# Antibody variants against the chaperone CbpA

The target is the DnaJ-class molecular chaperone CbpA from Alphaproteobacteria.

Target sequence: MSVHIRPHPLFTRQGDDVQMDLPIGLDEAVLGARVEVPTIHGRVRVTVPKGASSGHTLRLRGKGIRRGHGPGHGDQLVRLRIVLPPEVDEDLTRFMEDWRTRHPFDPRARMKGAAP

Starting antibody Fv, numbered sequentially along each chain: VH: QVQLVESGGGVVRPGRSLRLSCAASGFTFSNYNMNWVRQAPGKGLEWVAYISVGDLVIYYRDSVKGRFTISRDDSKNTLYLQMNSLRTEDTAVYYCARDGFDYARWPTSHSGIGVWGLGTTVTVSS VL: DIVMTQSPLSLSVTPGEPASISCRSSQSLGIEYLVDDLDWYLQKPGHSPQLLIYLLDDRASGVPDRFSGSGSGTEYTLKISRVEAEDVGVYYCMQGFEGPRTFGQGTKLEIK

A model of the two together, with the target as the first chain:
Amino acid sequence: MSVHIRPHPLFTRQGDDVQMDLPIGLDEAVLGARVEVPTIHGRVRVTVPKGASSGHTLRLRGKGIRRGHGPGHGDQLVRLRIVLPPEVDEDLTRFMEDWRTRHPFDPRARMKGAAP
Amino acid sequence: QVQLVESGGGVVRPGRSLRLSCAASGFTFSNYNMNWVRQAPGKGLEWVAYISVGDLVIYYRDSVKGRFTISRDDSKNTLYLQMNSLRTEDTAVYYCARDGFDYARWPTSHSGIGVWGLGTTVTVSS
Amino acid sequence: DIVMTQSPLSLSVTPGEPASISCRSSQSLGIEYLVDDLDWYLQKPGHSPQLLIYLLDDRASGVPDRFSGSGSGTEYTLKISRVEAEDVGVYYCMQGFEGPRTFGQGTKLEIK
């Protein structure tokens, strides 16, 4: 079931569960954050874990749709999506240049070693 | 101005019915979850019923389940509480109360304002 | 239903002094990733209730910063750093976490 709360739907139904994508900032992904999130039960505040990557899914138990059989509700699945600021300014650029020279990281390392 | 005005209270005998209404104005009613809360004379607050946007979630306190029905008519900006099989312990002032979160304005909307009506009095006595 | 138990039920405070009101839930209001869904309300004499704190520790619009909420698990506290005459009334906690919402029984705050 989709609930239209803005020009495009926030929620997608998956059985008794509800799914949404939650955009978070780069800083929120690194530091963690407390973020207000809509549910069909009302607004909650969600703790985004420190170090969360895009695709990480937070399960909000009991925040889904009323079960057809049995008591209670399904869950809400909050899939995190890291987004950058609309403009990457000079300060952020300079910070990231300095960062990468001291902290090697290859996000594609698993792809290099993986068959096929 | 954001406003909630309750009506439909009165004096009735046990076993009878009443229907409470709550007229909402000054905000987009269909975007907010709504509550009924009651307060017996000289007593504390007691939550009664809850209805979400789109009627997707409805809750009742156990003591009113099967007797009370919460509903909303978004086209009329009105919240309702149908109270059947009234008992003396249902005697109270009944408040209409709006949750603070505007579903149409997320993520830029934050709850910070609780809105309560002035209440309507229901007296159940023989 | 989750039972919310407040203490003290009555509190008499000298103006300018701090006050603290406790609320205990019959079960945990915190689950994985969710901040405890606990609100605080004030009902001034002759008035409808007003929201003070929502979602554990956020102040509602217009609420002075001398009010703060805290807690976790089953134990929650509302603190008033310096009580003023306008703070007189009955304070209620409410859980909105699971199933029917429930209020505590109230704490009456008076000025000495």
């Amino acid at each position: 079931m989709s609930v239209h709360i803005r020009p495009h739907p926030l929620f997608t139904r998956q059985g008794d569960d509800v799914q949404m994508d939650l955009p978070i900032g780069l800083d929120e992904a690194v530091l963690g954050a407390r973020v207000e999130v809509p549910t069909i039960h009302g607004r909650v505040r969600v703790t985004v874990p420190k170090g969360a990557s895009s695709g990480h899914t937070l399960r909000l138990r009991g925040k889904g749709i009323r079960r057809g059989h049995g008591p209670g509700h399904g869950d809400q699945l909050v899939r995190l999506r890291i987004v950058l600021p609309p403009e990457v300014d000079e300060d952020l650029t300079r910070f990231m240049e300095d960062w990468r020279t001291r902290h090697p990281f290859d996000p594609r390392a698993r792809m290099k070693g993986a068959a096929p | 101005q954001v406003q909630l005005v309750e009506s439909g209270g009165g004096v009735v005998r046990p076993g009878r019915s009443l229907r409470l209404s709550c007229a909402a104005s000054g905000f987009t009613f269909s975007n907010y979850n709504m509550n009924w809360v009651r307060q017996a004379p000289g007593k504390g607050l007691e939550w009664v019923a809850y209805i979400s946007v789109g009627d997707l979630v409805i809750y009742y306190r156990d003591s009113v389940k099967g007797r009370f029905t919460i509903s909303r008519d978004d086209s009329k900006n009105t919240l309702y509480l149908q109270m059947n099989s009234l008992r003396t312990e249902d005697t109270a002032v009944y408040y209409c109360a709006r949750d603070g979160f505007d579903y149409a304005r997320w993520p830029t909307s934050h709850s910070g304002i609780g809105v309560w009506g002035l209440g309507t009095t229901v007296t159940v006595s023989s | 239903d989750i039972v919310m138990t407040q203490s003290p039920l009555s509190l008499s405070v000298t103006p300018g002094e701090p006050a603290s009101i406790s609320c205990r839930s019959s079960q945990s209001l915190g689950i994985e990733y969710l901040v405890d869904d606990l609100d605080w309300y004030l009902q001034k004499p002759g008035h409808s209730p007003q929201l003070l704190i929502y979602l554990l520790d956020d102040r509602a619009s217009g609420v002075p910063d001398r009010f703060s909420g805290s807690g976790s698990g089953t134990e929650y506290t509302l603190k008033i750093s310096r009580v003023e005459a306008e703070d007189v009334g009955v304070y209620y906690c409410m859980q909105g976490f699971e199933g029917p919402r429930t209020f505590g029984q109230g704490t009456k705050l008076e000025i000495k």

All structures and binding effects here are computational predictions, not experimental measurements.

## Design 1

Q: What does aspartate in place of light-chain Val35 do to affinity?

A: It leaves predicted affinity about the same. Valine rests against target Arg34 and Arg45. Aspartate forms salt bridges with both and keeps the backbone hydrogen bond to Arg45, but the cost of stripping water from these charges may cancel the gain. The starting antibody remains the template, the running best on which each design is built and against which it is judged.

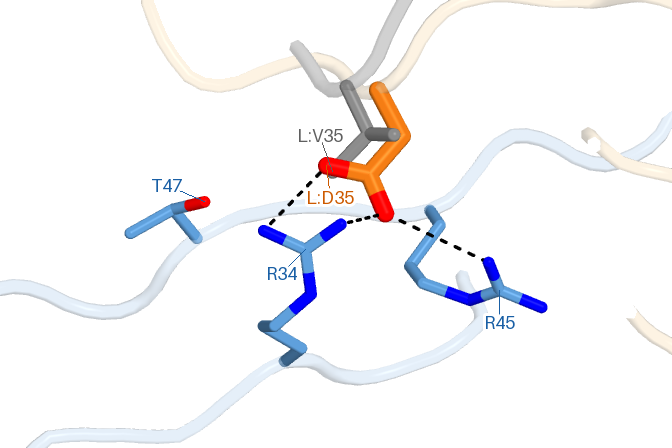
Aspartate (orange) in place of light-chain Val35 (gray), with target Arg34, Arg45 and Thr47 (blue). In every panel, a dashed line is a polar contact in that particular model; a bond that most other predictions lack is treated as absent in the text.

## Design 2

Q: I'm worried that tryptophan in place of heavy-chain Tyr103 might wreck binding. Should I be?

A: Yes, binding is predicted to worsen. Tyrosine lies against target Pro38 and Thr39 and hydrogen-bonds to the backbone of Thr39 and Gly42. Tryptophan cannot be placed reliably, so its contacts are unknown, though its bulk and lack of a hydroxyl may suit the site poorly. Tyrosine stays.

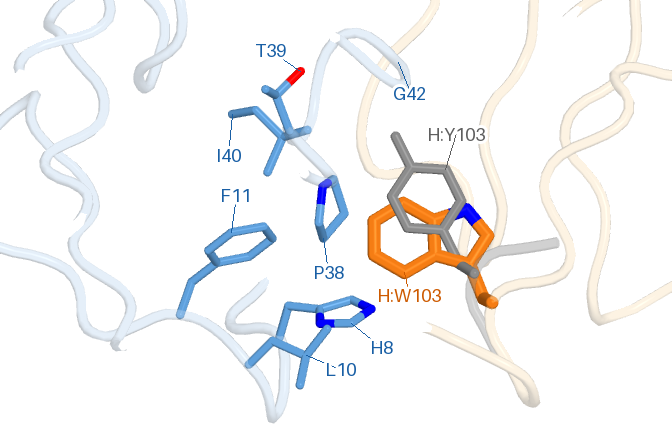
Tryptophan in place of heavy-chain Tyr103, with target Pro38, Thr39 and Gly42.

## Design 3

Q: Verdict on tryptophan in place of heavy-chain Tyr103, plus glutamate in place of light-chain Tyr33?

A: Strongly detrimental to predicted binding. Light-chain Tyr33 normally covers target Pro49 and Leu58 and pairs its backbone with target Thr47. Neither new residue has a dependable modelled position. The drop exceeds that for tryptophan alone, suggesting that glutamate adds harm, perhaps by bringing charge to a nonpolar patch. Neither mutation is kept.

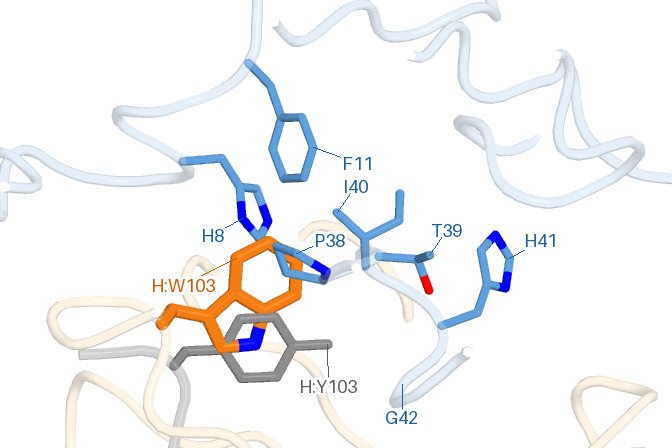
Tryptophan in place of heavy-chain Tyr103, with target Phe11, Pro38, Thr39 and Gly42.

## Design 4

Q: What do tyrosine in place of heavy-chain Pro107 and isoleucine in place of light-chain Leu34 do to affinity?

A: They raise predicted affinity, and both enter the template. Isoleucine keeps leucine's contacts with target Val44 and Leu60 and also reaches Lys63. Heavy-chain position 107 makes no lasting target contact before or after. Elsewhere, light-chain Leu55 meets target Glu36, while heavy-chain Trp106 loses its hydrogen bond to that residue's backbone and light-chain Asp57 loses its salt bridge to target Arg34. Better packing or an altered loop shape could be responsible, and neither mutation can be credited alone.

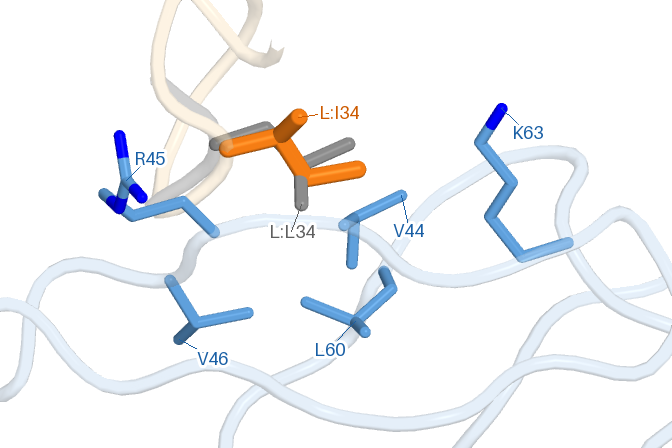
Isoleucine in place of light-chain Leu34, with target Val44, Leu60 and Lys63.

## Design 5

Q: Should I worry that serine in place of light-chain Asp58 might spoil binding?

A: No, it is predicted to enhance it. Aspartate forms a salt bridge with target Arg45 but sits close to the negatively charged target Glu36. Neutral serine still holds Arg45 through a hydrogen bond, so relief of repulsion probably outweighs the lost bridge. Heavy-chain Ser111 also gains contact with target Arg43. The mutation joins the template.

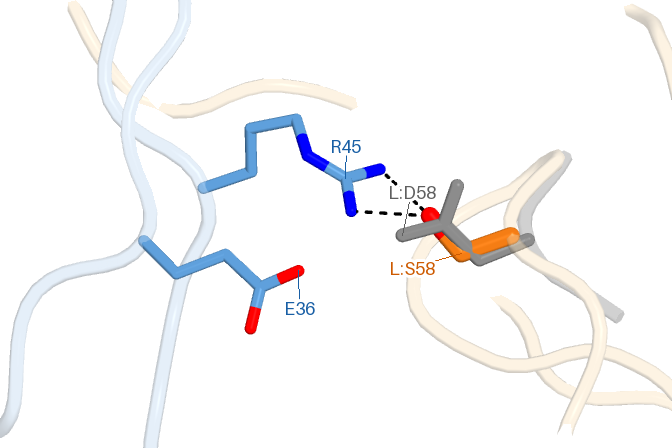
Serine in place of light-chain Asp58, with target Glu36 and Arg45.

## Design 6

Q: Verdict on leucine in place of heavy-chain Val57?

A: Detrimental, according to the prediction. Both side chains touch target Ile40 and His41, so the contacts do not explain the decline. Valine's shorter, beta-branched shape may simply fit better, and the template keeps it.

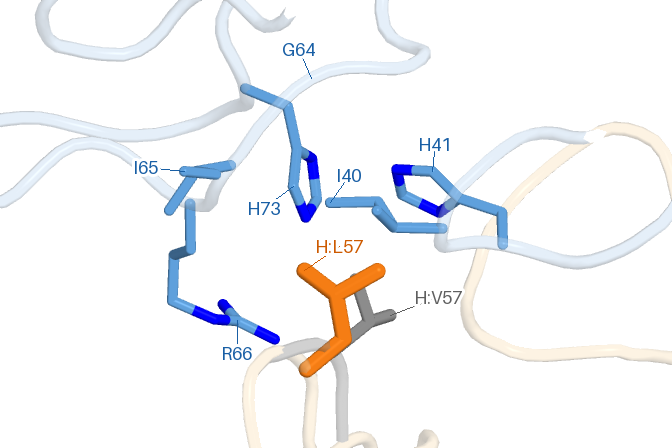
Leucine in place of heavy-chain Val57, with target Ile40, His41 and His73.

## Design 7

Q: What happens to affinity with tryptophan in place of heavy-chain Tyr103 and phenylalanine in place of heavy-chain Trp106?

A: It is predicted to fall. The new tryptophan meets target Pro7, Phe11 and Ile40 and bonds through its backbone to His8, but tyrosine's hydrogen bonds to target Thr39 and Gly42 disappear. Phenylalanine retains contact with target Leu10, Pro38 and Arg43, exchanging Leu22 for His8. Heavy-chain Asn33 gains a bond to the target Ile40 backbone, while light-chain Leu55 stops packing against target Arg45. Tryptophan at 103 is unfavorable alone, so phenylalanine's share is unclear. Both are dropped.

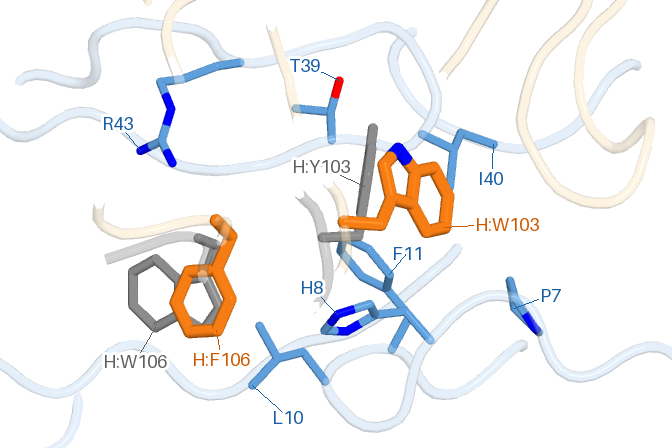
Tryptophan in place of heavy-chain Tyr103 and phenylalanine in place of heavy-chain Trp106, with target Pro7, His8, Leu10 and Phe11.

## Design 8

Q: I'm concerned that glutamine in place of heavy-chain Tyr59 might ruin binding. Should I be?

A: No, it seems to leave predicted binding alone. Tyrosine hydrogen-bonds to target His41 and His73 and leans on the latter, whereas glutamine makes no persistent contact. Those interactions apparently contribute little overall. The template keeps tyrosine.

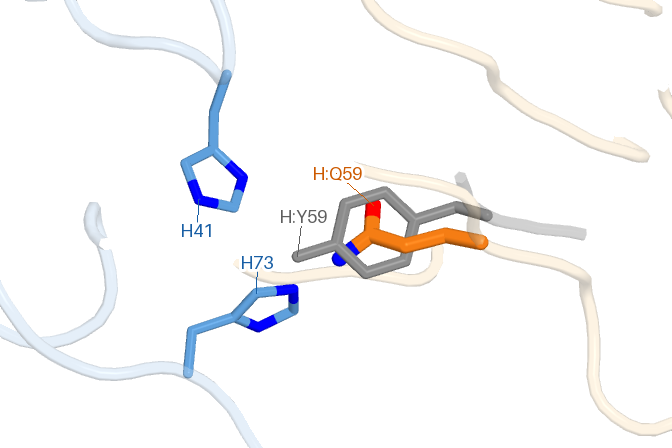
Glutamine in place of heavy-chain Tyr59, with target His41 and His73.

## Design 9

Q: Verdict on threonine in place of light-chain Ile34, with histidine in place of light-chain Leu55?

A: Severely detrimental in the prediction. Threonine touches target Val44 but gives up isoleucine's contacts with Leu60 and Lys63, although light-chain Ile31 picks up the Leu60 contact. Histidine hydrogen-bonds to target Glu36 and lies along Arg43, Val44 and Arg45, but loses the bond from leucine's backbone to Arg45. Added polarity around target Val44 and Leu60 is a plausible cause, though the mutations cannot be separated. Neither is kept.

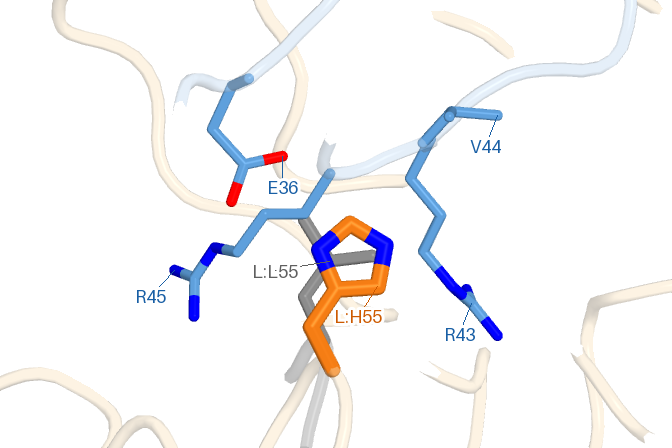
Histidine in place of light-chain Leu55, with target Glu36, Arg43, Val44 and Arg45.

## Design 10

Q: What does tryptophan in place of heavy-chain Tyr103 do to affinity on the current template?

A: It lowers predicted affinity here too. Tryptophan settles against target His8, Phe11, Thr39 and Ile40, without tyrosine's Leu10 contact or its hydrogen bonds to the Thr39 and Gly42 backbone. A larger ring seems unable to make up for that anchoring. Tyrosine stays.

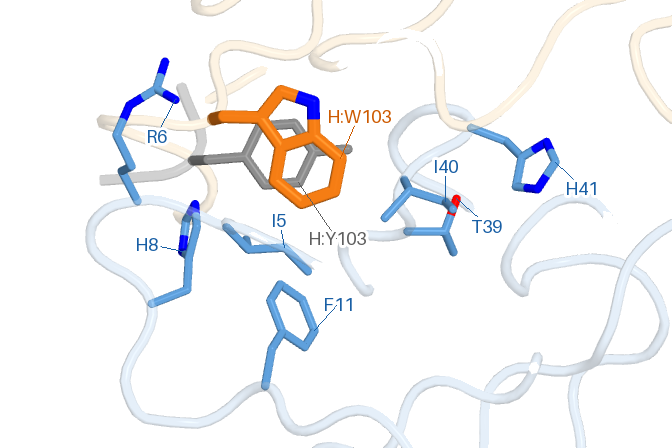
Tryptophan in place of heavy-chain Tyr103, with target His8, Phe11, Thr39 and Ile40.

## Design 11

Q: Should I worry about glycine in place of heavy-chain Asn33 together with arginine in place of light-chain Tyr54?

A: No, computed binding is about the same. Asparagine only grazes target His41 and Gly42, and glycine has no stable contact. The framework tyrosine brushes target Glu36 and Arg45, whereas arginine forms a salt bridge with the former but brings like charge near the latter. Light-chain Asp39 gains a salt bridge to target Arg43, and heavy-chain Tyr50 loses its bond to the target His41 backbone. Gains and losses may cancel. The template is unchanged.

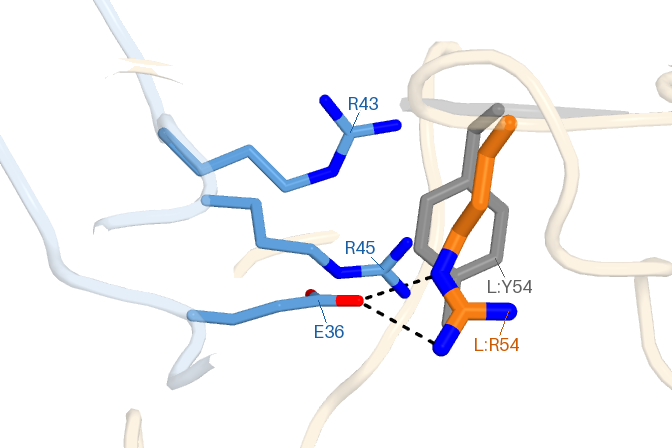
Arginine in place of light-chain Tyr54, with target Glu36, Arg43 and Arg45.

## Design 12

Q: Verdict on leucine in place of heavy-chain Tyr103, plus isoleucine in place of light-chain Leu55?

A: Detrimental to modelled binding. Leucine at 103 merely skims target Leu10 and Pro38, losing tyrosine's close packing and hydrogen bonds. Isoleucine preserves the interactions with target Val44 and Arg45 and trades Glu36 for Arg43. The contacts change more at 103, but this design isolates neither mutation. Both are set aside.

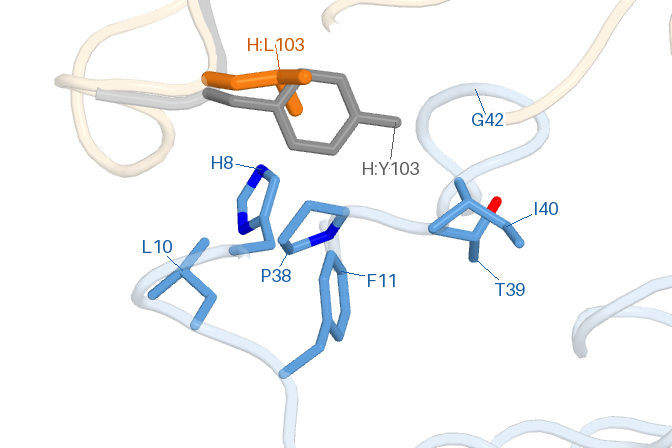
Leucine in place of heavy-chain Tyr103, with target Leu10, Pro38, Thr39 and Gly42.

## Design 13

Q: What does leucine in place of heavy-chain Phe101 do to affinity?

A: It raises predicted affinity. Phenylalanine sits against target Pro38 and Arg43, and leucine keeps both while adding Gly42. A smaller, branched side chain may nestle closer to the target backbone than a flat ring can. Heavy-chain Tyr103 also gains contact with target His8. Leucine enters the template.

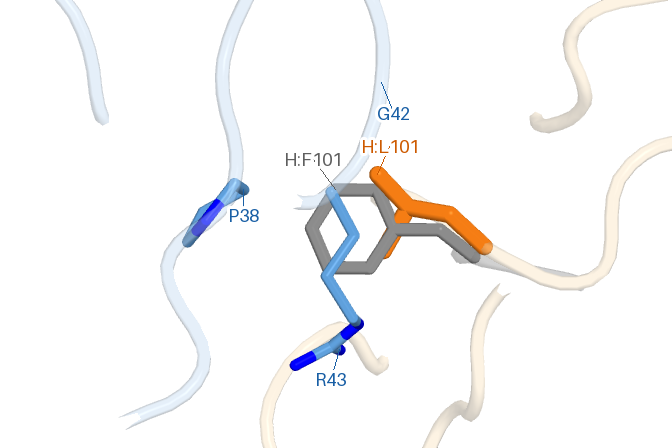
Leucine in place of heavy-chain Phe101, with target Pro38, Gly42 and Arg43.

## Design 14

Q: I'm worried that arginine in place of light-chain Tyr33 might wreck binding. Should I be?

A: Yes, binding is predicted to worsen greatly. Arginine keeps the backbone pairing with target Thr47 and still touches Pro49 and Leu58, while heavy-chain Val53 loses contact with target Pro7. These contacts hardly explain so large a drop. Taken with glutamate in design 3, it suggests that this patch prefers an aromatic ring to either charge. Tyrosine stays.

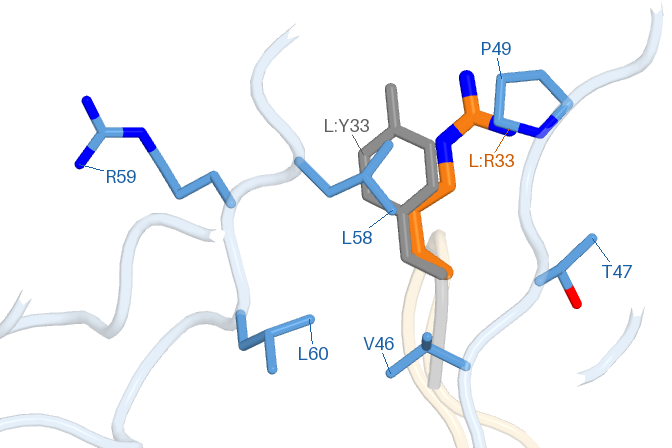
Arginine in place of light-chain Tyr33, with target Thr47, Pro49 and Leu58.

## Design 15

Q: Verdict on isoleucine in place of heavy-chain Ser109, with aspartate in place of light-chain Ile31?

A: Beneficial in the prediction, and both join the template. Aspartate turns a packing contact with target Arg61 into a salt bridge. The new isoleucine only brushes target Glu36 and Arg43, losing the bond from serine's backbone to Arg43. Target His41 gains packing from heavy-chain Tyr59 and a hydrogen bond to its backbone from light-chain Arg101. Heavy-chain Ser111 and light-chain Ile34 lose packing against target Arg43 and Val44, respectively. The charge pairing may help, but neither mutation is tested alone.

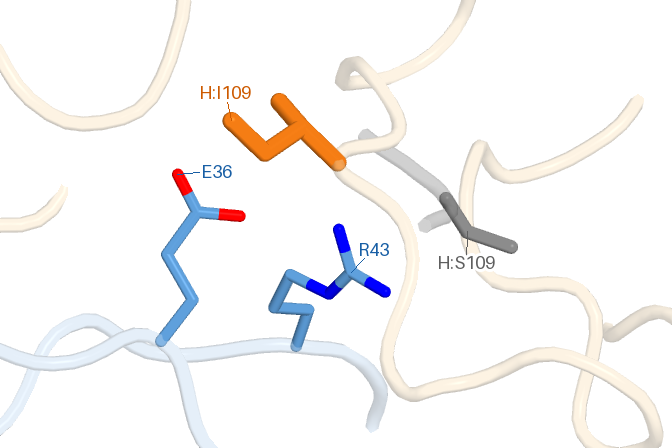
Isoleucine in place of heavy-chain Ser109, with target Glu36 and Arg43.

## Design 16

Q: What do methionine in place of heavy-chain Leu56 and asparagine in place of heavy-chain Val57 do to affinity?

A: They lower predicted affinity. Leucine rests on target Ile40, whereas methionine finds no steady partner. Asparagine touches target Ile40 and His41 as valine does, but is polar. Either mutation could weaken the nonpolar cover over Ile40, and neither is kept.

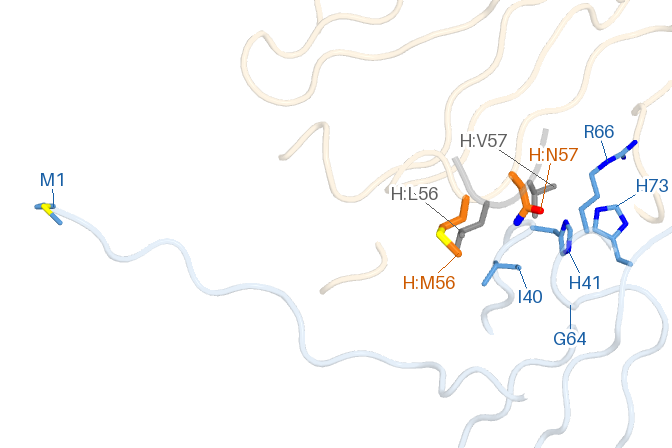
Methionine in place of heavy-chain Leu56 and asparagine in place of heavy-chain Val57, with target Ile40 and His41.

## The overall best

Design 15 ranks highest, with a confidently modelled interface and far better predicted binding than the start. It carries heavy-chain Leu101, Tyr107 and Ile109, and light-chain Asp31, Ile34 and Ser58.

Final sequence: VH: QVQLVESGGGVVRPGRSLRLSCAASGFTFSNYNMNWVRQAPGKGLEWVAYISVGDLVIYYRDSVKGRFTISRDDSKNTLYLQMNSLRTEDTAVYYCARDGLDYARWYTIHSGIGVWGLGTTVTVSS VL: DIVMTQSPLSLSVTPGEPASISCRSSQSLGDEYIVDDLDWYLQKPGHSPQLLIYLLDSRASGVPDRFSGSGSGTEYTLKISRVEAEDVGVYYCMQGFEGPRTFGQGTKLEIK

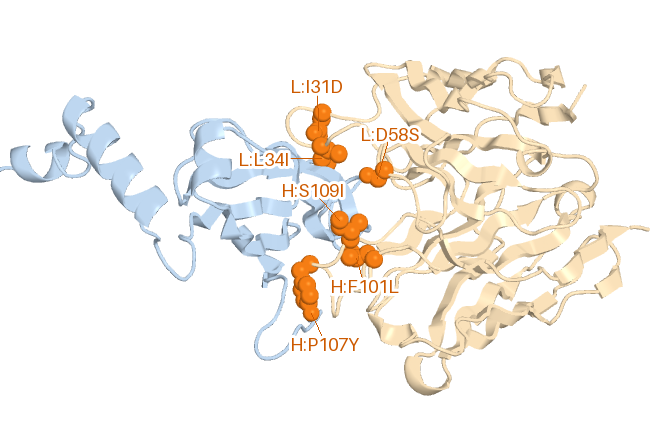
The whole final complex, with the target pale blue, the antibody pale orange and side chains that differ from the start as orange spheres.

## What this target wants from a binder

In the heavy chain, the predictions favor close shape matching along target Pro38 to Arg43. Tyrosine at 103 combines packing with hydrogen bonds to the target backbone, and every design replacing it fares worse. Leucine is preferred to phenylalanine at 101, and nonpolar Leu56 and Val57 suit target Ile40. Heavy-chain Trp106 covers target Leu10 and Pro38, though it is never varied alone, while heavy-chain Tyr59 appears replaceable.

In the light chain, the predictions favor aromatic Tyr33 over target Pro49 and Leu58, and aliphatic Ile34 and Leu55 by target Leu60 and Val44. Neutral serine at 58 beats aspartate where target Glu36 adjoins Arg45. Aspartate at 31, facing target Arg61, is favored as part of a pair of mutations.

The predictions argue against charge at light-chain 33, polar residues at light-chain 34 and 55 together, leucine at heavy-chain 57 and tryptophan at heavy-chain 103. They also caution against assuming that a salt bridge helps, especially where it brings like charges together.